# Designing a minibinder against an Rpb4/RPC9 domain

How can a small protein hold on to a surface that is partly oily and partly charged? This site, on the RNA polymerase Rpb4/RPC9 core domain-containing protein of Vitrella brassicaformis, mixes nonpolar helix faces with acidic side chains and exposed backbone. A binder must cover the oily parts without stranding polar groups away from water.

The target sequence: MAANKKESDEDQATILTLGEVVAVYSLEGNQAKIKAPAAKQALEYAKEFATIRNQHTMNDMRVHKFQHGEWLNGQLKGHEFASLVDLLPTDVEQAKALLPTLKRFSDDELSPVLEDLQTYAQEGGGQVEQ

The starting minibinder, 87 residues long: KKRKIELIELSDNYDALESLLFGGGARRRRRKIIIAVAEIDDDDDKDDAAREARRAARRLAPDDDVLVIVLFIDPNGNVTTRLYELR

Predicted complex (target, then binder):
Amino acid sequence: MAANKKESDEDQATILTLGEVVAVYSLEGNQAKIKAPAAKQALEYAKEFATIRNQHTMNDMRVHKFQHGEWLNGQLKGHEFASLVDLLPTDVEQAKALLPTLKRFSDDELSPVLEDLQTYAQEGGGQVEQ
Amino acid sequence: KKRKIELIELSDNYDALESLLFGGGARRRRRKIIIAVAEIDDDDDKDDAAREARRAARRLAPDDDVLVIVLFIDPNGNVTTRLYELR
């Protein structure tokens, strides 16, 4: 955990989930432009580890649950959102172990988020588009 | 250069990206999309790498609005991503 990390530069960014990265690379014209070895490595990582890849499901989470603040009254940070989606923790204990910054939220606050997340994963899991 | 940053200019496919990230139905905006791949040592390197990536992307596309997607690769091969808008 980076306790002294400056928030202004990361706050100017959108933190993408791996499924969102896969969606960007999967557009037909973009795949033909991926020639650099590091770019291929990054794409293969995202393809291997993306969890939720359905575009409609990802858009609903990003816009309504994160951007409009339906999860945790908008207090969730972008890197926490992306990590929750990419890791799909199964319970609050695992979520807080993987993402220690979530310890600021109570178990009662986090539990509904994880339930929503599991529902999204069942509806839009990454294996559907393999 | 302190850090190896590789830039890839993508085709003009705003519809899919706009639908994914901005909910669709938004006004079309013509922008270049540049992927910047940055190898980092740890999370503390990300801000500097992202700044370098944005500067490099601006040099590549000096007169355009740009979406810069920065992919950070750490020593274990893990990938994390930030998207920045450059006006």

All structures and binding outcomes here are computed, and none is measured. Each variant is compared with the current lead, initially the starting design. Substitutions are always in the binder, and the residues they touch are the target's.

## 1. What happens along the edge of the interface?

This variant puts proline in place of Glu6, glutamine in place of Leu10 and leucine in place of Phe22. Leu10 rests on the target's Asn30, while the other two only graze the target.

Predicted binding is reduced. Gln10 merely brushes Lys33, and the binder's Ile8 and Ser11 lose contacts too. The first strand and its loop may be loosened, though no single substitution can be blamed.

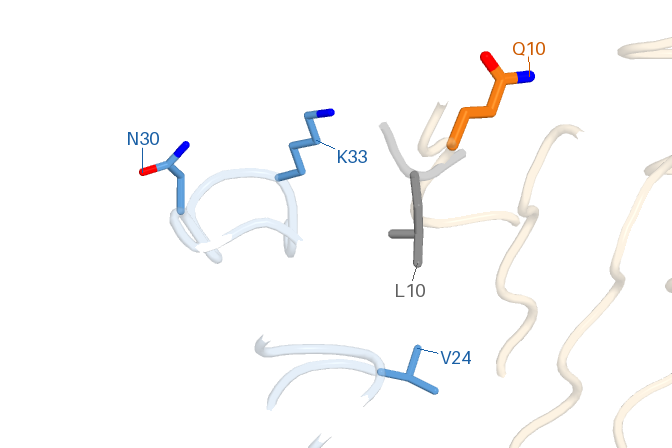
Glutamine in place of Leu10 near the target's Val24, Asn30 and Lys33, with the old side chain gray, the new one orange and target residues blue. In every panel, a dashed line is a polar contact in that particular model; the text counts only contacts that most of the models share.

## 2. Can a positive charge sit beside the target's Glu20?

Arginine goes in place of Leu20, which lies against Glu20 and Gln55. Phenylalanine goes in place of Tyr84, which hydrogen-bonds to Asp9 and touches Gln12 and Ala13.

The variant is much less likely to bind, by the model, and has no reliable pose. Arginine could pair with glutamate in principle, but may fit poorly in a space suited to leucine.

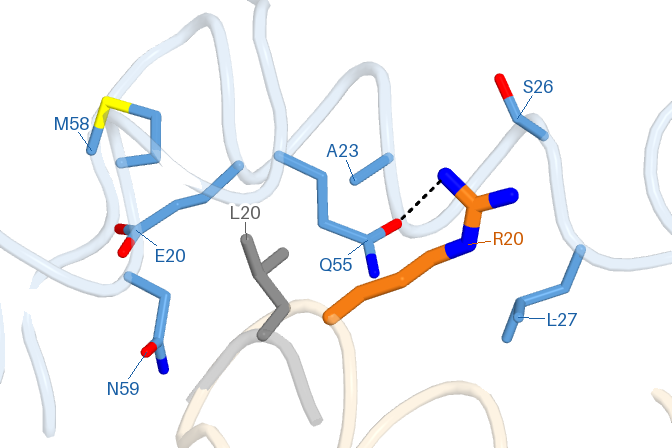
Arginine in place of Leu20, with the target's Glu20, Gln55 and Asn59.

## 3. What about histidine at the same spot?

Histidine in place of Leu20 comes with tryptophan in place of Ile8, which touches Lys33, and valine in place of Leu83, which pairs its backbone with Thr14 and leans on Leu16.

Predicted binding is sharply reduced. His20 hydrogen-bonds to Glu20 and the other two keep their contacts, but the binder's Ile69 leaves Val24. A new hydrogen bond may not repay lost nonpolar packing.

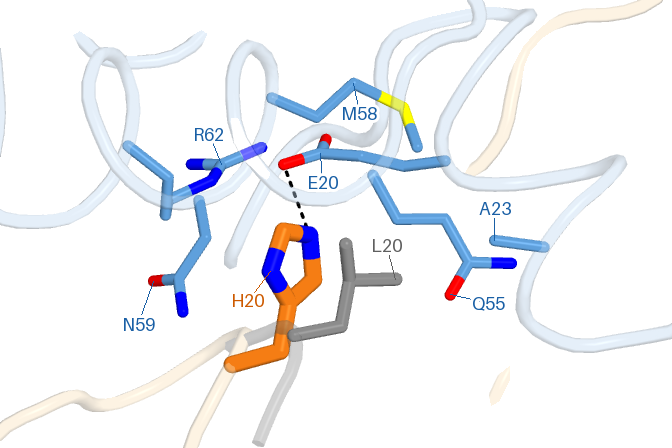
Histidine in place of Leu20, with the target's Glu20, Met58 and Asn59.

## 4. What does removing a like charge do?

Asp47, in the second helix, sits against the target's equally negative Asp9. The variant has valine in place of Asp47 and arginine in place of Glu6, which skims Ala36 and Ala38.

The model finds binding far less likely and settles on no convincing pose. Removing repulsion would ordinarily help, so the contacts do not explain this.

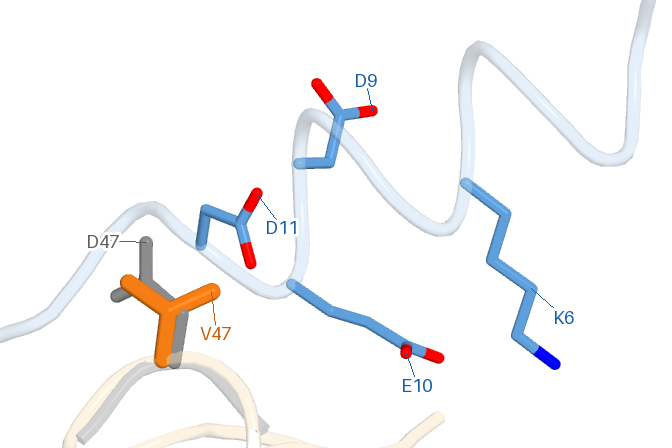
Valine in place of Asp47, near the target's Asp9 and Glu10.

## 5. What if acidic side chains are redistributed?

Here aspartate is in place of Leu21, leucine in place of Asp44 and glycine in place of Asp47. Leu21 touches Glu20 and makes a backbone hydrogen bond to Gln67. Asp47 meets Asp9, and Asp44 has no steady partner.

Predicted binding is reduced. None of the new residues holds a contact, and the binder's Arg82 and Tyr84 lose their polar bonds to Asp9. Glu20 may repel the new aspartate, and glycine may weaken the helix.

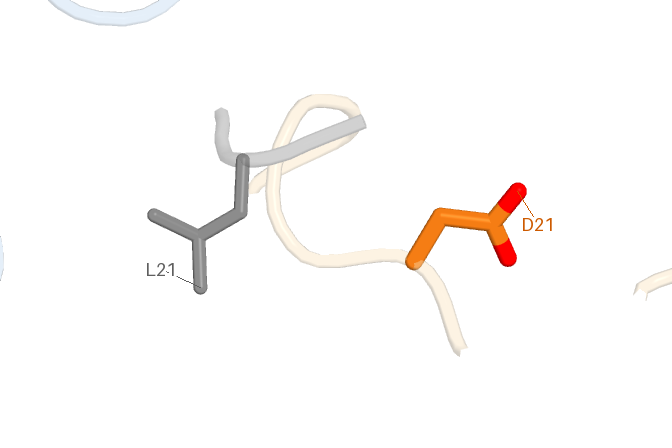
Aspartate in place of Leu21, with the old binder laid onto the new pose and no target residue close enough to draw.

## 6. How do a loop lysine and one less hydroxyl fare?

Lysine in place of Leu10, the neighbor of the target's Asn30, accompanies phenylalanine in place of Tyr84, which hydrogen-bonds to Asp9.

Binding becomes much less likely, by the model, with no dependable pose. Lysine may be repelled by the target's nearby Lys33, but the substitutions cannot be separated.

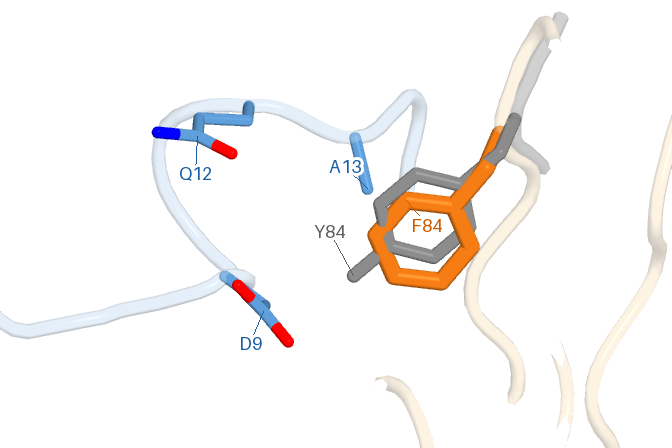
Phenylalanine in place of Tyr84, with the target's Asp9, Gln12 and Ala13.

## 7. How does the fourth strand respond to new side chains?

This variant carries aspartate in place of Thr81, lysine in place of Arg82 and tryptophan in place of Tyr84. Thr81 pairs its backbone with Leu16 and touches Val21. Arg82 forms a salt bridge with Asp9, to which Tyr84 also bonds.

Predicted binding is greatly reduced, and the pose is uncertain. Burying aspartate against the target's nonpolar Leu16 and Val21 is a plausible cost.

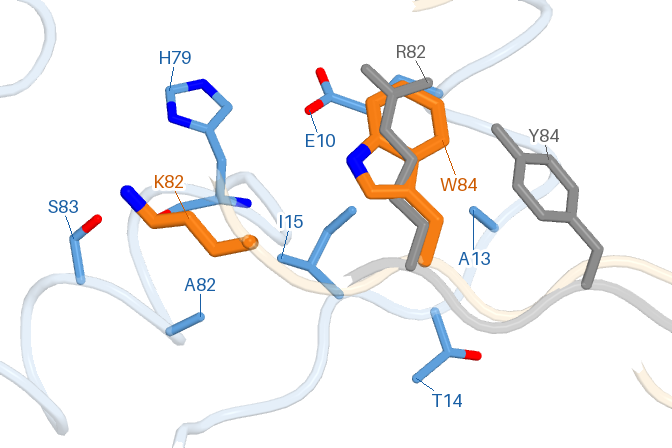
Tryptophan in place of Tyr84 and lysine in place of Arg82, laid onto the earlier design's pose near the target's Glu10, Ala13 and Ile15.

## 8. Do phenylalanines suit positions 6 and 82?

The variant has phenylalanine in place of both the peripheral Glu6 and Arg82. Besides its salt bridge, Arg82 lies along Glu10, Ala13 and Ile15.

By the model, it is far less likely to bind, and no trustworthy pose emerges. Phenylalanine may cover this patch poorly, or the change at position 6 may be responsible.

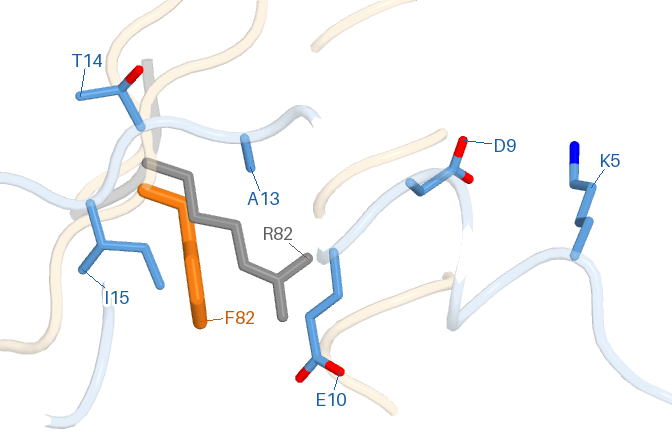
Phenylalanine in place of Arg82, with the target's Asp9, Glu10, Ala13 and Ile15.

## 9. Can the third strand take a polar residue?

Asparagine in place of Leu71 alters a side chain nestled among Val21, Tyr25 and Ala42. With it come glycine in place of Ala16, which touches Leu27, and serine in place of the noncontacting Asp44.

Predicted binding is reduced. Asn71 hydrogen-bonds to Tyr25 but leaves Val21, and Gly16 loses Leu27. The nonpolar cover given up is probably worth more than the bond gained.

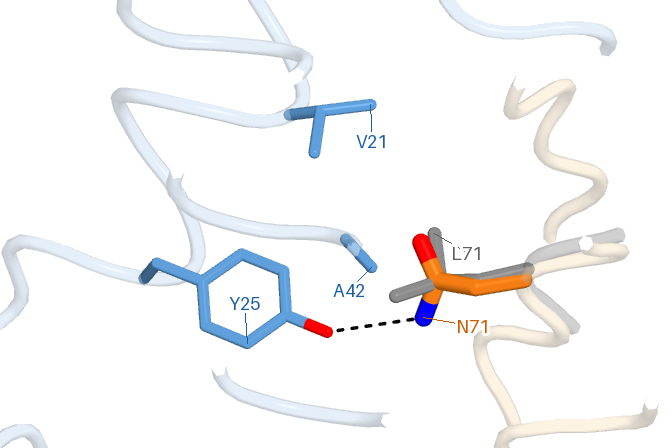
Asparagine in place of Leu71, with the target's Val21, Tyr25 and Ala42.

## 10. How much do side chains matter where backbones pair?

The substitutions are valine in place of Thr81, tyrosine in place of Arg82 and alanine in place of Leu83. Thr81 and Leu83 both touch the target's Leu16, flanking the Arg82 salt bridge.

The model rates binding as much less likely. Backbone pairing survives, but Tyr82 reaches only Ala13 and Ile15, and Ala83 no longer covers Leu16. Pairing alone is apparently insufficient.

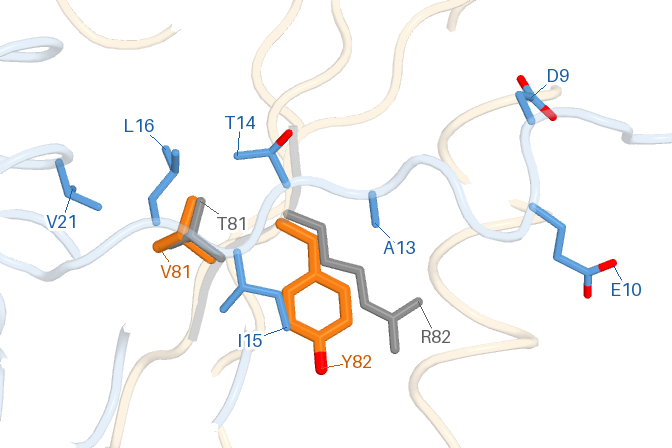
Tyrosine in place of Arg82 and valine in place of Thr81, along the target's Ala13, Ile15, Leu16 and Val21.

## 11. What if the loop and second helix change together?

Threonine goes in place of Leu10, asparagine in place of Ser11 and tyrosine in place of Asp47. Leu10 touches Asn30, Ser11 hydrogen-bonds to it, and Asp47 faces Asp9.

Predicted binding is strongly reduced. Thr10 stays on Asn30, Asn11 bonds to Lys33 instead, and Tyr47 rests on Asp9. With other contacts gained as well, the size of the loss has no clear explanation.

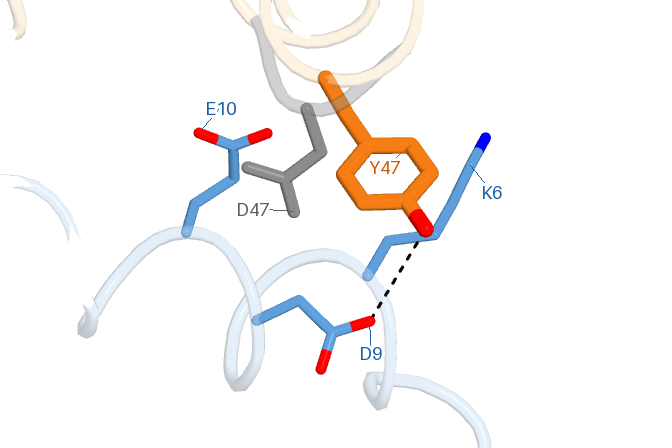
Tyrosine in place of Asp47, with the target's Lys6, Asp9 and Glu10.

## 12. What does a small residue beside a large one do?

This variant has alanine in place of Thr81, which touches Leu16 and Val21, and tryptophan in place of Arg82, the salt-bridge partner of Asp9.

It is more likely to bind, by the model, and becomes the current lead. Trp82 spreads across Asp9, Glu10, Ala13 and Ile15, while Ala81 keeps the backbone pairing. The binder's Arg51 now bridges to Asp9, although a Tyr84 hydrogen bond is lost. The broad ring probably adds cover while another arginine handles the charge, but the credit belongs to the pair.

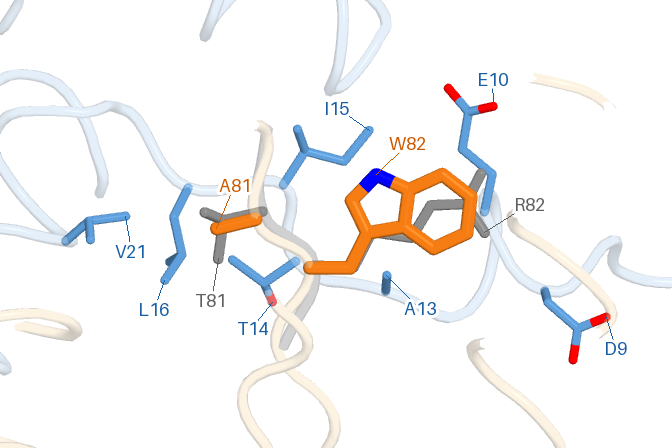
Tryptophan in place of Arg82 and alanine in place of Thr81, along the target's Asp9, Glu10, Ala13, Ile15 and Leu16.

## 13. Can arginine face the target's Val24?

Arginine in place of Ile69, which rests on Val24, is combined with phenylalanine in place of Leu7, which has no steady target contact.

Predicted binding is heavily reduced, with no credible pose. A charge on this oily patch is the likely cause, though Phe7 could disturb the binder's fold.

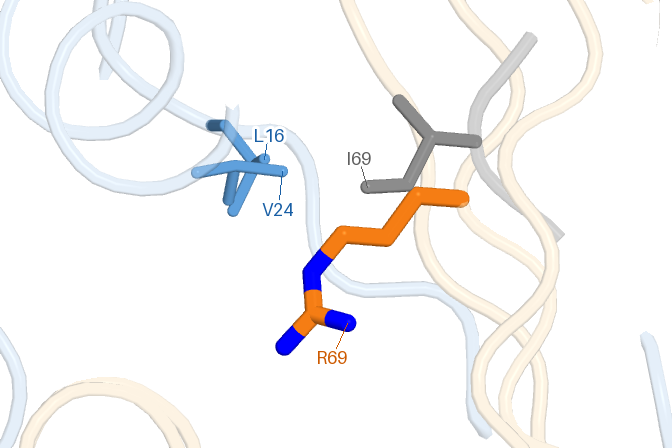
Arginine in place of Ile69, with the target's Leu16 and Val24.

## 14. What do the fourth strand's side-chain hydrogen bonds contribute?

The variant puts arginine in place of Asn78, which hydrogen-bonds to Tyr45, and phenylalanine in place of Tyr84, which in the current lead bonds to the backbone of Asp9.

Predicted binding is essentially unchanged, so the lead stays. Both bonds disappear while the packing remains, suggesting that packing matters more here. It also casts suspicion on Arg20 and Lys10 in variants 2 and 6, although those had a different background.

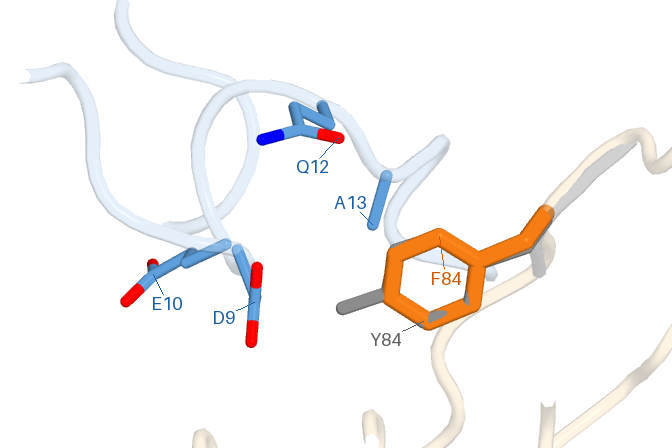
Phenylalanine in place of Tyr84, with the target's Asp9, Glu10, Gln12 and Ala13.

## 15. What if bulk shifts between strands?

Isoleucine goes in place of Leu71, serine in place of Ile73 and phenylalanine in place of Ala81. Leu71 covers Val21, Tyr25 and Ala42, Ile73 covers Ala38 and Ala42, and Ala81 meets Leu16.

The model makes binding less likely. Phe81 reaches widely, including Leu18 and Ala46, but Ile71 leaves Tyr25, Ser73 loses contact and the binder's Asn78 leaves Tyr45. The ring may wedge its neighbors away, or serine may simply be too small.

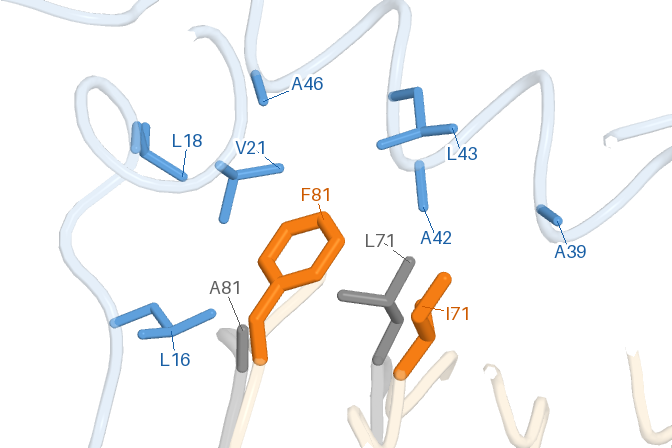
Phenylalanine in place of Ala81 and isoleucine in place of Leu71, near the target's Leu16, Val21 and Ala42.

## 16. How does proline behave in the first loop?

Proline in place of Ser11 changes a residue that hydrogen-bonds to Asn30. The variant also has aspartate in place of Glu18 and serine in place of Arg31, neither in steady contact with the target.

Predicted binding is improved, and this is the new current lead. Pro11 nestles against Gly29, Asn30 and Lys33, and its ring may also stiffen the loop. The other two remain out of contact, so proline is the likeliest contributor, though it is not tested alone.

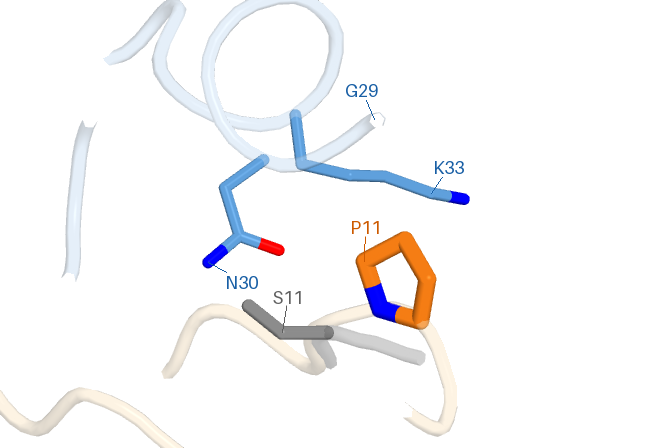
Proline in place of Ser11, with the target's Gly29, Asn30 and Lys33.

## 17. How does proline behave in the fourth strand?

This time proline is in place of Leu83, which pairs its backbone with Thr14 and touches Leu16. Histidine is in place of Leu71, which lies against Tyr25.

Binding is far less likely, by the model, and no firm pose appears. Proline lacks the amide hydrogen used in strand pairing, and histidine brings polarity to an oily patch. Either could be costly.

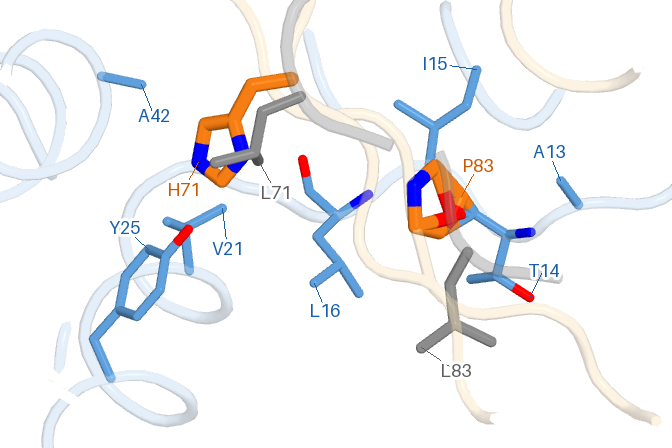
Proline in place of Leu83 and histidine in place of Leu71, with the target's Thr14, Leu16 and Tyr25.

## 18. How does arginine compare with tryptophan at position 82?

Arginine in place of Trp82 comes with valine in place of Ala81 and proline in place of Glu9. Trp82 covers Asp9, Glu10, Ala13 and Ile15, Ala81 touches Leu16, and the binder's Glu9 grazes Lys33.

Predicted binding is reduced. Arg82 bridges to both Asp9 and Glu10, but the binder's Arg51 loses its bridge, Ile69 leaves Val24 and Leu83 loses its packing on Thr14. This supports the Ala81 and Trp82 pairing, though Pro9 may contribute to the loss.

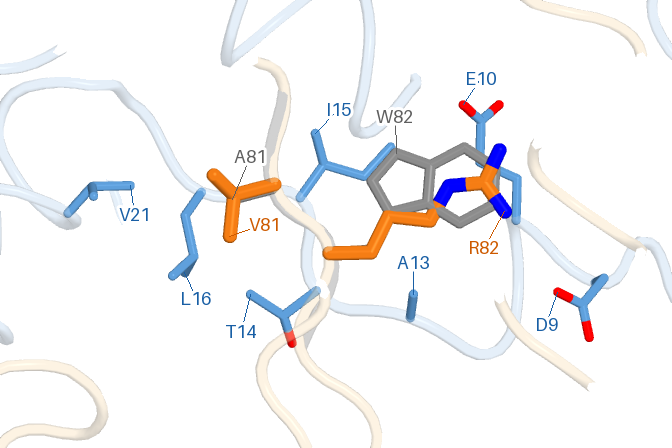
Arginine in place of Trp82 and valine in place of Ala81, along the target's Asp9, Glu10, Ile15 and Leu16.

## 19. What does the salt bridge from the binder's Arg54 contribute?

Asparagine goes in place of Arg54, which pairs with Asp9. Isoleucine goes in place of Val37, which touches Ala38 and Ala39, and aspartate in place of Glu9, which skims Lys33.

Predicted binding is about the same, and the lead stands. Ile37 keeps the same neighbors, while Asn54 loses contact. The bridge seems dispensable, perhaps because the binder's Arg51 also serves Asp9.

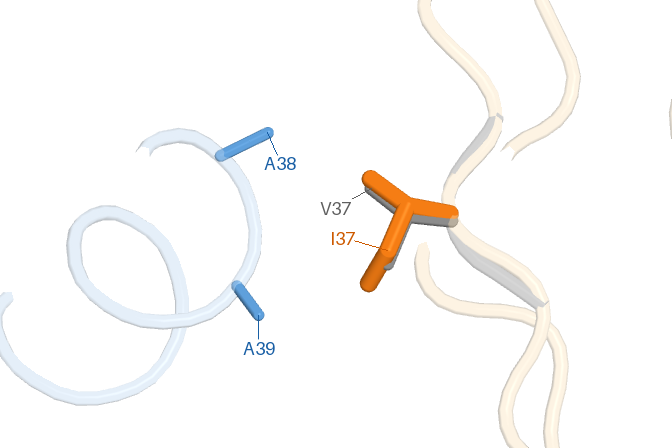
Isoleucine in place of Val37, with the target's Ala38 and Ala39.

## The resulting design

Variant 16 is the best overall. It carries Pro11, Asp18, Ser31, Ala81 and Trp82, has a confidently modelled interface, and is predicted to be much more likely to bind than the starting design.

Its sequence: KKRKIELIELPDNYDALDSLLFGGGARRRRSKIIIAVAEIDDDDDKDDAAREARRAARRLAPDDDVLVIVLFIDPNGNVTAWLYELR

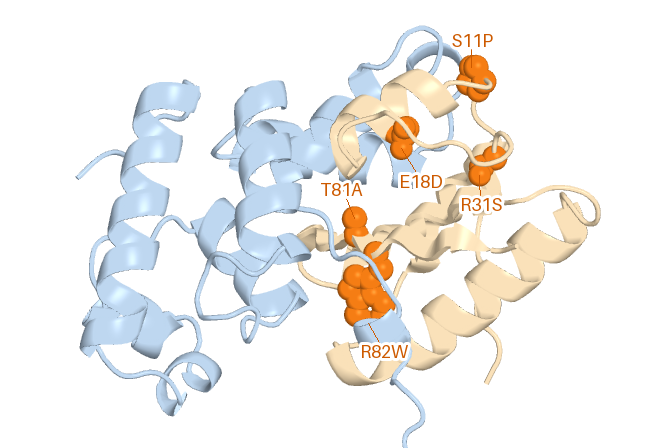
The whole final complex, with the target pale blue, the binder pale orange and side chains that differ from the start as orange spheres.

## What this target wants

The predictions favor a binder strand that pairs, through positions 81 and 83, with the backbone of the target's Leu16 and Thr14. Along it they favor alanine at 81 together with tryptophan at 82, leucine at 83, and tyrosine or phenylalanine at 84.

They also favor nonpolar side chains at binder positions 20, 21, 37, 69, 71 and 73, covering the target's helices, and leucine and proline at 10 and 11 against its Asn30 loop. An arginine near the target's Asp9 fits, but extra salt bridges show no clear predicted benefit.

The changes to avoid, judging from variants with several substitutions each, are polar or charged residues on the oily patches, proline in the pairing strand, and trading away packing for a hydrogen bond. Even removing the like charge at binder position 47 never comes with improved predicted binding.